Side-chain requirements of a minibinder directed at a MarR family regulator

The starting design was a 93-residue minibinder with three helices, modelled against a MarR family DNA-binding transcriptional regulator from Actinomycetes. Its third helix lay across a largely helical surface of the target, while the other two reached an adjoining patch. All structures and outcomes here came from structure prediction, not measurement, and real binding may differ.

Target sequence: MSDPVNGVPVTSLLERVLLGLRAELYALSAARFPGLRARHYRLLTFLPPAGERLSRVAAVSGLTKQALAQTLRPLEDGGYVVVGPDPADRRARVVRLTDRGREVVEAVGEQLGAVERRWAAAVGPERYATARAVLGEVIMGGHPPSSGAP

Starting design: MSRKFSKEEKAEQAEALREQYSDRTKAAGLKVSDEKIRQVADLTLAGIVAGEEEASEDGDSPLAELSLLAAGYVKYFFLKNEEKKQAAEKKAA

Modelled complex:
């Protein structure tokens, strides 16, 4: 029996899956949130409802202060965030999500969930769950669940 | 310009992520163990480090873009699932 992807390295299969996902996400972005890329979506997910100090956003995101400012500029210009002084510390700046910024986070999250549901339906939920479990074990460095065996 | 994370930078980022995730779960009224918060923060960190290091070598890499996106959404799905789970537990009680 010949599998049409027989002999294709798993790295190539994963790349094709990732590129398909990327294409779906950017189609959403172009339609609803023009100009936003993965770096913007990720940054928005690190912004709690009450806002966060820019130094903390840099720390959690791993961006330098300069890269953070460059990423935030189109987000502020597009109305996805507001940046202003922290009332508790006048030297600090705080970034807050707007309702439009929250809409981006939710729409992308919903799209990611929808893609997974389509994959599971296409291949069968049990097979998908097994594949997810295998990937999870690989990601955890192959650490098996705690044995607990007597 | 090459972006490599030192061991010290990773440790600081891991702490910042754990603190933020702890604050966010508390603000949402969620009860989540420190161990679970650490696991989610570690997954987030791994994705950020991989994505930023890849981006510094190839700024338009689809791998870098998706790694960074996925890292941000690890927490999003963790929080959504926990909110749903704990709301169901309260309703059943």
């Amino acid at each position: 029996m010949s599998d049409p992807v027989n002999g294709v390295p798993v790295t190539s299969l994963l790349e094709r899956v990732l590129l398909g996902l990327r294409a779906e996400l950017y189609a959403l972005s172009a339609a609803r949130f023009p100009g936003l890329r993965a770096r913007h979506y990720r940054l928005l997910t690190f912004l709690p409802p009450a806002g966060e100090r820019l130094s903390r956003v840099a720390a959690v995101s791993g961006l330098t202060k300069q890269a953070l400012a460059q990423t935030l500029r189109p987000l502020e210009d597009g109305g996805y965030v507001v940046v202003g002084p922290d009332p508790a510390d006048r030297r600090a700046r705080v970034v807050r999500l707007t309702d439009r910024g929250r809409e981006v986070v939710e729409a992308v999250g919903e799209q990611l969930g929808a893609v997974e549901r389509r994959w599971a339906a296409a291949v069968g939920p049990e097979r998908y769950a097994t594949a997810r479990a295998v990937l999870g074990e690989v990601i955890m460095g192959g650490h098996p669940p705690s044995s607990g065996a007597p | 310009m090459s972006r490599k994370f030192s061991k010290e930078e990773k440790a600081e980022q891991a702490e910042a992520l754990r603190e933020q995730y702890s604050d966010r779960t508390k603000a949402a009224g969620l009860k989540v163990s420190d161990e679970k918060i650490r696991q989610v923060a570690d997954l987030t960190l791994a994705g950020i480090v991989a994505g930023e290091e890849e981006a510094s070598e190839d700024g338009d890499s689809p791998l870098a873009e998706l790694s960074l996106l996925a890292a941000g959404y690890v927490k999003y799905f963790f929080l959504k699932n926990e909110e749903k789970k704990q709301a169901a537990e309260k309703k059943a009680a």

Along the binder's third helix, Leu66 and Leu69 met a surface including target Leu18, Leu25 and Tyr41, while Tyr73, Tyr76 and Phe77 covered the target helix around Gly109. From the first two helices, Leu17, Thr44 and Ile48 gathered on target Phe46. Binder Glu19, Glu52 and Glu65 paired with target arginines. This design was the first lead, and each variant was made from the current lead and compared with it.

Mutating binder Tyr73 to Leu was predicted to be strongly deleterious. The tyrosine had lain against target Thr45, Val105, Val108, Gly109 and Leu112 and hydrogen-bonded to the Val105 backbone. Leucine reached only Leu112, and backbone hydrogen bonds elsewhere were rearranged or lost. Hydrophobicity alone apparently could not replace the ring's reach and hydroxyl.

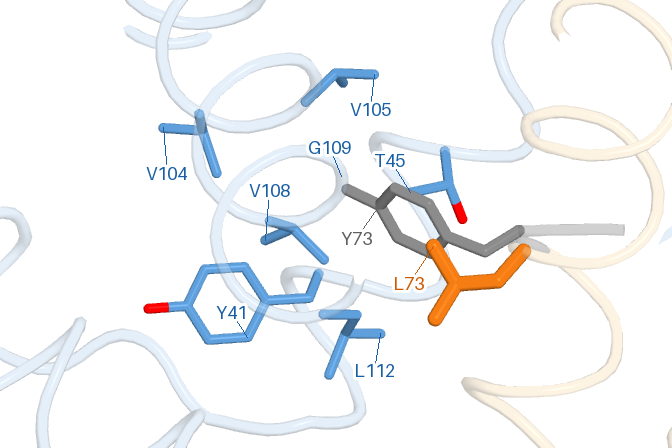
Tyr73 to Leu, with the old side chain in gray, the new one in orange and target residues, including Thr45, Val105 and Leu112, in blue. The close-ups each come from a single predicted structure, whose polar contacts are dashed; the description keeps to bonds found in a majority of the models.

With Tyr76 changed to Ser, predicted affinity fell sharply. The ring had covered target Val105, Glu106 and Gly109 and hydrogen-bonded to Glu106. The variant could not be placed reliably, plausibly because serine is too small to cover that surface.

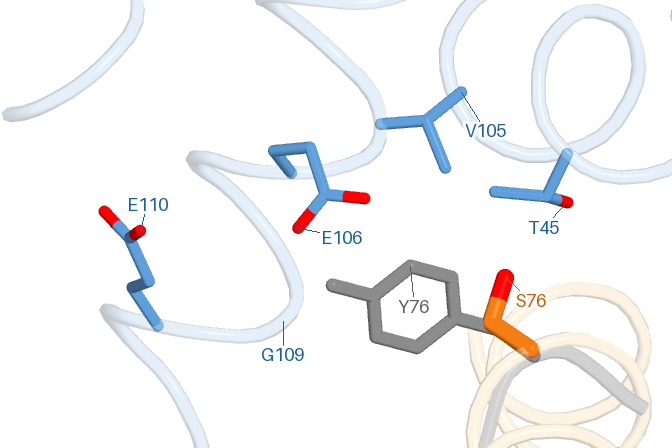
Tyr76 to Ser, beside target Val105, Glu106 and Gly109.

Mutating Tyr76 to Phe lowered predicted affinity, though less severely. Phenylalanine kept the packing against target Val105, Glu106 and Gly109 but could not form the hydrogen bond. Together with the serine result, this suggested that both ring and hydroxyl contributed.

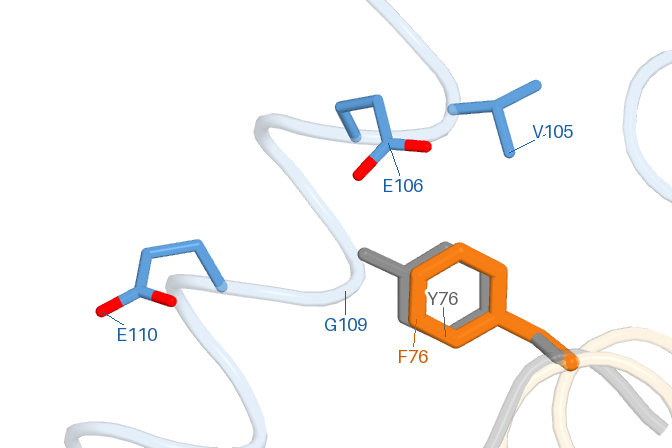
Tyr76 to Phe, with target Val105, Glu106 and Gly109.

A variant combining Gln13 to Tyr, Gln20 to Asp, Arg24 to Ile and Tyr76 to Val had far lower predicted affinity. The original first-helix residues had hydrogen-bonded to the target backbone at Val60, Phe46 and Thr45, respectively. No dependable pose emerged; removing the Tyr76 ring may have been enough, although its share could not be separated.

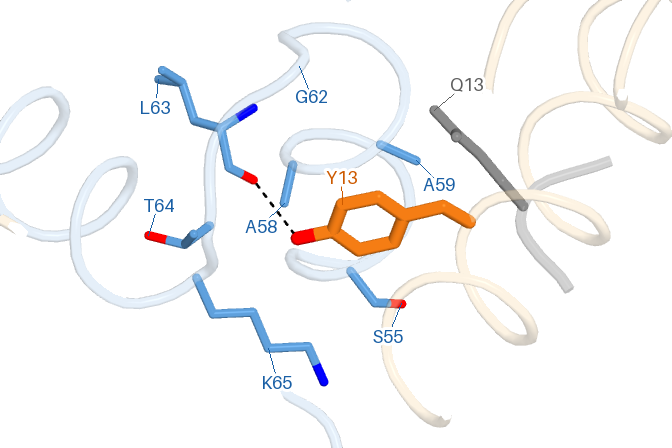
Gln13 to Tyr, near target Ala59, Gly62 and Leu63.

Together, Leu63 to Gly, Leu68 to Lys, Tyr76 to Gln and Lys80 to Ser were predicted to be highly deleterious. The binder's placement became uncertain. Besides removing the ring and the salt bridge from Lys80 to target Glu106, the mutations put a positive charge where leucine had met target Arg42 and a flexible glycine in a helix, any of which might have mattered.

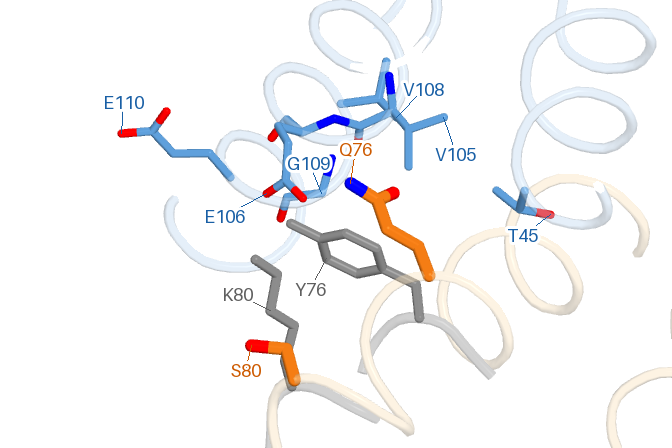
Tyr76 to Gln and Lys80 to Ser, laid onto the earlier design's pose beside target Val105 and Glu106.

Predicted affinity also fell steeply with Arg24 to Lys, Ile48 to Leu, Leu69 to Phe and Lys80 to Arg. Each mutation preserved charge or hydrophobic character, yet the complex was no longer modelled with confidence. Shape may have mattered where Ile48 had fitted against target Phe46 and Ser61, or Leu69 against target Leu25 and Tyr41.

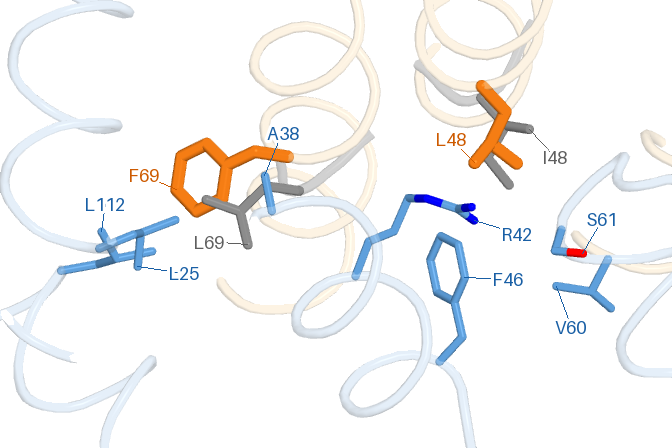
Leu69 to Phe and Ile48 to Leu, with target Leu25, Phe46 and Ser61.

Changing Glu19 to Met was predicted to be neutral, and the mutation was not kept. The salt bridge to target Arg56 disappeared, as did the hydrogen bond from binder Arg24 to the target Thr45 backbone, so neither seemed essential.

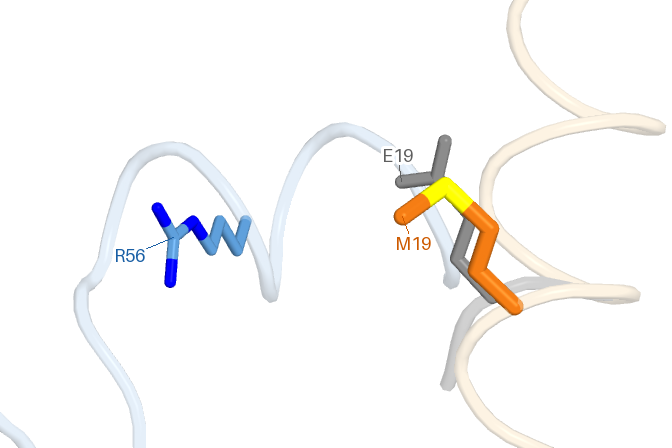
Glu19 to Met, beside target Arg56.

For Gln20 to Lys, predicted affinity was far lower. Glutamine had hydrogen-bonded to the target's Phe46 backbone and Glu52 side chain and rested against its Val60. With no trustworthy pose, the cause remained uncertain, but a long, positively charged side chain may have been hard to accommodate near target Arg56.

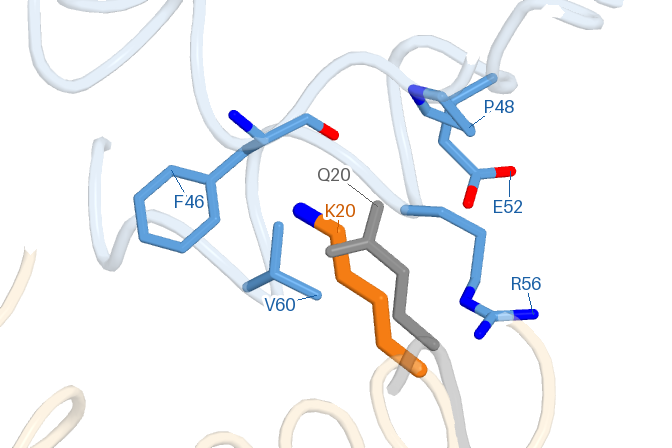
Gln20 to Lys, laid onto the earlier design's pose among target Phe46, Glu52, Arg56 and Val60.

The combination of Arg24 to Ile, Glu52 to Thr, Glu65 to Asp and Tyr76 to Asn was predicted to be strongly deleterious. Ile24 still met target Pro48 but could not hydrogen-bond to Thr45, and Thr52 lacked the salt bridge to target Arg42. The shorter Asp65 kept its pairing with target Arg22 while losing Arg37 and Tyr26, and Asn76 only grazed target Val105. A new salt bridge from binder Asp60 to target Arg22 evidently did not compensate.

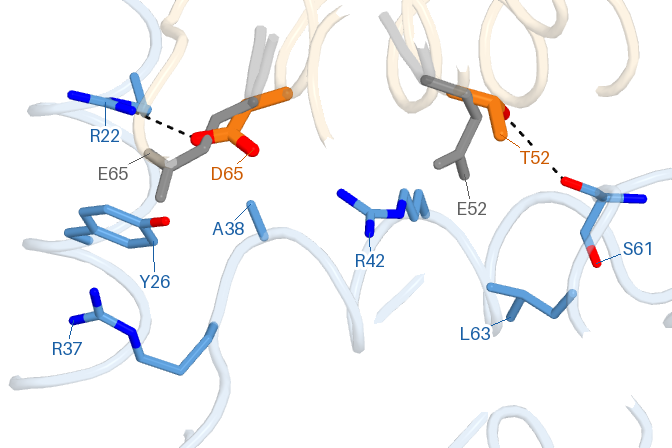
Glu65 to Asp and Glu52 to Thr, with target Arg22, Tyr26, Arg37 and Arg42.

Introducing Gln20 to Phe, Glu65 to Asp, Leu69 to Gln and Tyr73 to Lys caused a large fall in predicted affinity. No reliable arrangement was found. One likely burden was that polar or charged groups replaced the side chains covering target Leu25, Tyr41, Val108 and Leu112, where burying them would be costly.

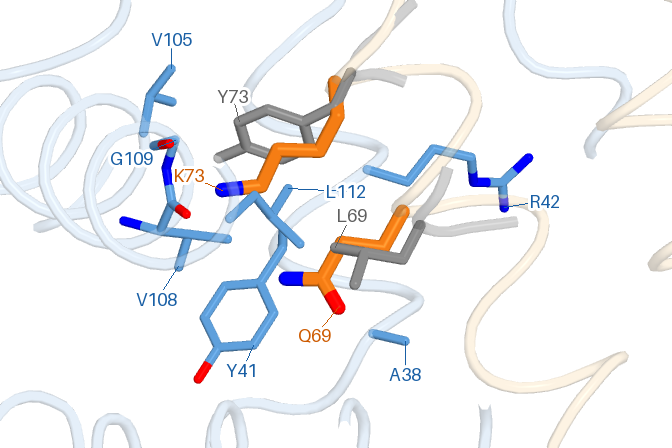
Tyr73 to Lys and Leu69 to Gln, laid onto the earlier design's pose near target Tyr41, Val108 and Leu112.

Predicted affinity was much lower for a variant carrying Arg3 to Ser, Tyr21 to Ile, Glu52 to Gln and Lys80 to His. Arg3 and Tyr21 had made only marginal contact. Gln52 exchanged the salt bridge with target Arg42 for a hydrogen bond to the target Gly62 backbone, while His80 and the unchanged Tyr76 both lost hold of target Glu106. The charged pairs were therefore plausible contributors, though neither was tested alone.

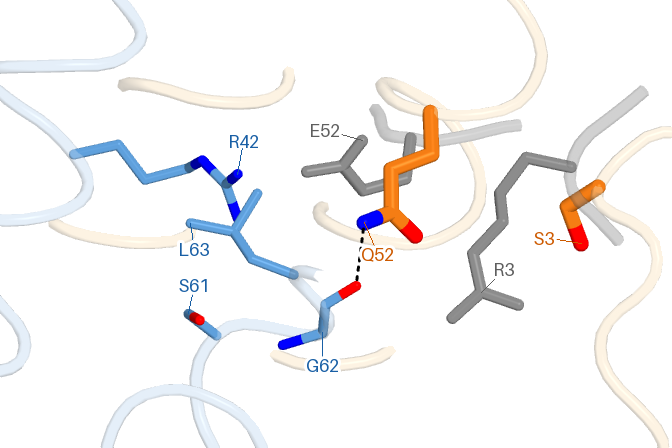
Glu52 to Gln and Arg3 to Ser, near target Arg42 and Gly62.

Replacing Leu68 with Tyr left predicted affinity about the same, and the current lead was retained. Tyrosine extended the packing from target Arg42 to Ala38 and Arg39, and binder Asp60 gained a salt bridge to Arg39. The contacts did not explain why this brought no benefit.

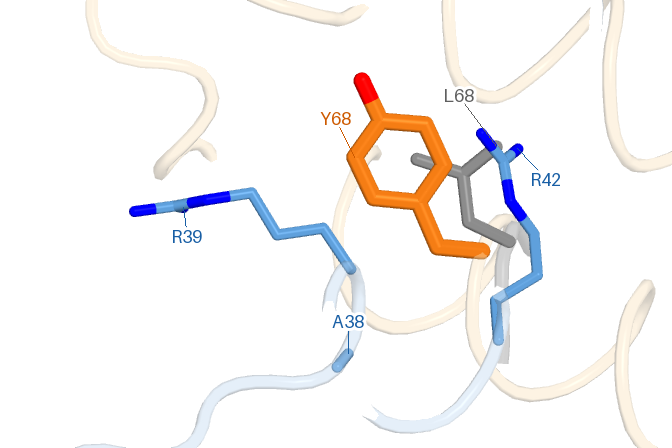
Leu68 to Tyr, with target Ala38, Arg39 and Arg42.

A variant with Ser2 to Ala, Leu66 to Met, Tyr76 to Arg and Lys85 to Arg was predicted to be deleterious. Positions 2 and 85 had no lasting contact before or after. Met66 added target Leu21 and Leu25 to its existing partners, Leu18 and Arg22, whereas Arg76 merely brushed target Val105 and Glu106. Loss of the tyrosine probably outweighed any gain in packing.

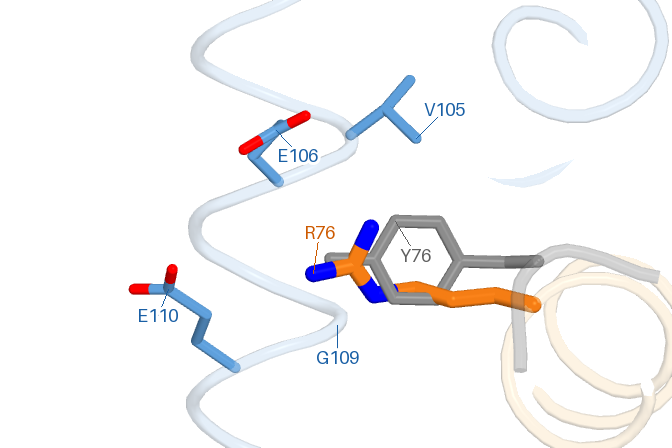
Tyr76 to Arg, beside target Val105 and Glu106.

With Glu15 to Lys, Gln20 to Ser, Leu66 to Met and Lys75 to Phe, predicted affinity rose, and this variant became the current lead. The flexible methionine again spread over target Leu18, Leu21, Arg22 and Leu25. Position 15 remained out of steady contact, Phe75 gave up the lysine's hydrogen bond to the target Thr45 backbone, and Ser20 only skimmed target Arg56 and Val60, so the glutamine's hydrogen bonds were dispensable here. Fuller hydrophobic packing was the most visible explanation, but no variant isolated Met66.

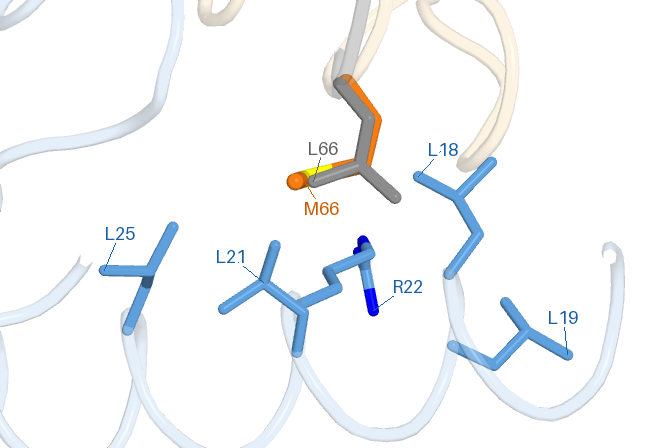
Leu66 to Met, among target Leu18, Leu21, Arg22 and Leu25.

On this background, Gln13 to Gly was predicted to be beneficial and was carried forward. Glutamine had lain against target Val60 and hydrogen-bonded to the backbone of Val60 and Ser61; glycine made only glancing contact with target Ala59. Binder Ala16 lost its contact with Val60, but binder Phe5, Leu17 and Ile48 gained packing against target Gly62, Phe46 and Ser61, respectively. Removing the side chain may have let these neighbours settle more closely.

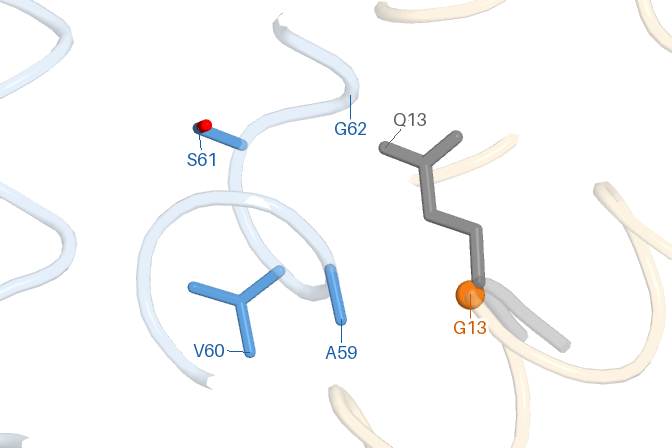
Gln13 to Gly, beside target Ala59, Val60, Ser61 and Gly62.

Predicted affinity dropped far below that of the current lead with Leu68 to Glu, Gly72 to Tyr, Tyr73 to Lys and Phe77 to Val. The binder could not be positioned with confidence. The rings over target Gly109 and Leu112 were gone, and a bulky tyrosine may have crowded the spot where the Gly72 backbone had hydrogen-bonded to target Thr45.

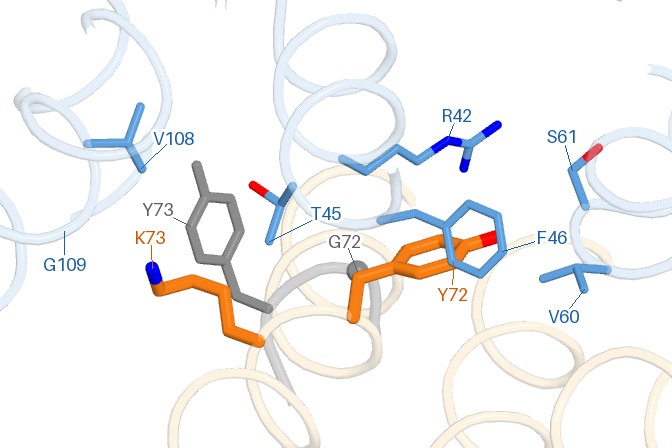
Tyr73 to Lys and Gly72 to Tyr, with target Thr45, Phe46, Val108 and Gly109.

The mutation of Thr25 to Val was predicted to be neutral and was not retained. Neither of these similarly sized side chains made persistent contact with the target from this first-helix position.

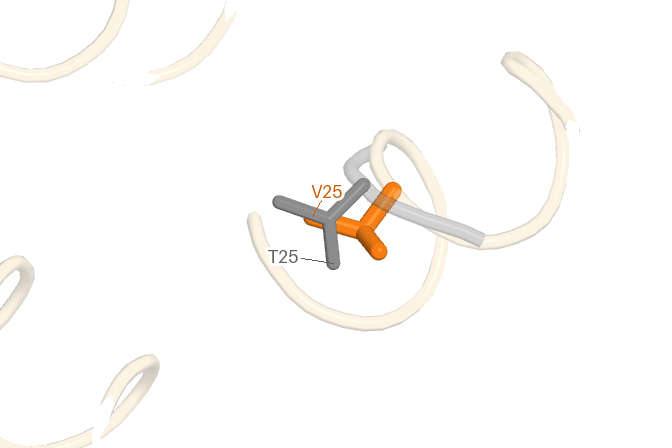
Thr25 to Val, with no target residue close enough to be drawn.

The best design overall thus carried Gln13 to Gly, Glu15 to Lys, Gln20 to Ser, Leu66 to Met and Lys75 to Phe. Its predicted affinity was far higher than that of the starting design, and its interface was modelled with confidence.

Final design: MSRKFSKEEKAEGAKALRESYSDRTKAAGLKVSDEKIRQVADLTLAGIVAGEEEASEDGDSPLAEMSLLAAGYVFYFFLKNEEKKQAAEKKAA

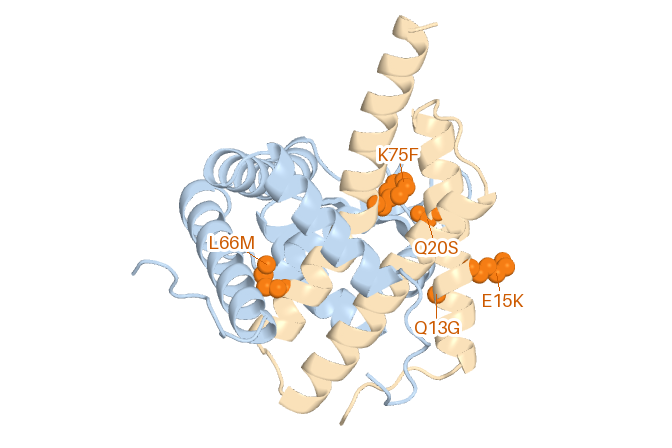
The final complex, with the target in pale blue, the binder in pale orange and side chains that differ from the start as orange spheres.

The predictions favored, above all, aromatic residues on the binder's third helix facing the target from Val105 to Leu112. Tyr73 and Tyr76 had the clearest support, each combining broad packing with a hydrogen bond, and Phe77 lay alongside them. The favored design also placed Met66 and Leu69 against the target's leucine-rich patch, Gly72 at target Thr45, and Leu17, Thr44 and Ile48 around target Phe46. It kept glutamates at 52 and 65 for target Arg42 and Arg22, and lysine at 80 for target Glu106, although these were only varied in combinations. On the first helix, glycine was preferred to glutamine at 13, serine was accommodated at 20, and positions 19 and 25 tolerated the substitutions tried. The predictions argued against replacing either interface tyrosine, placing lysine at 20 or, less certainly, putting polar groups on the hydrophobic face, and added contacts alone did not guarantee higher predicted affinity.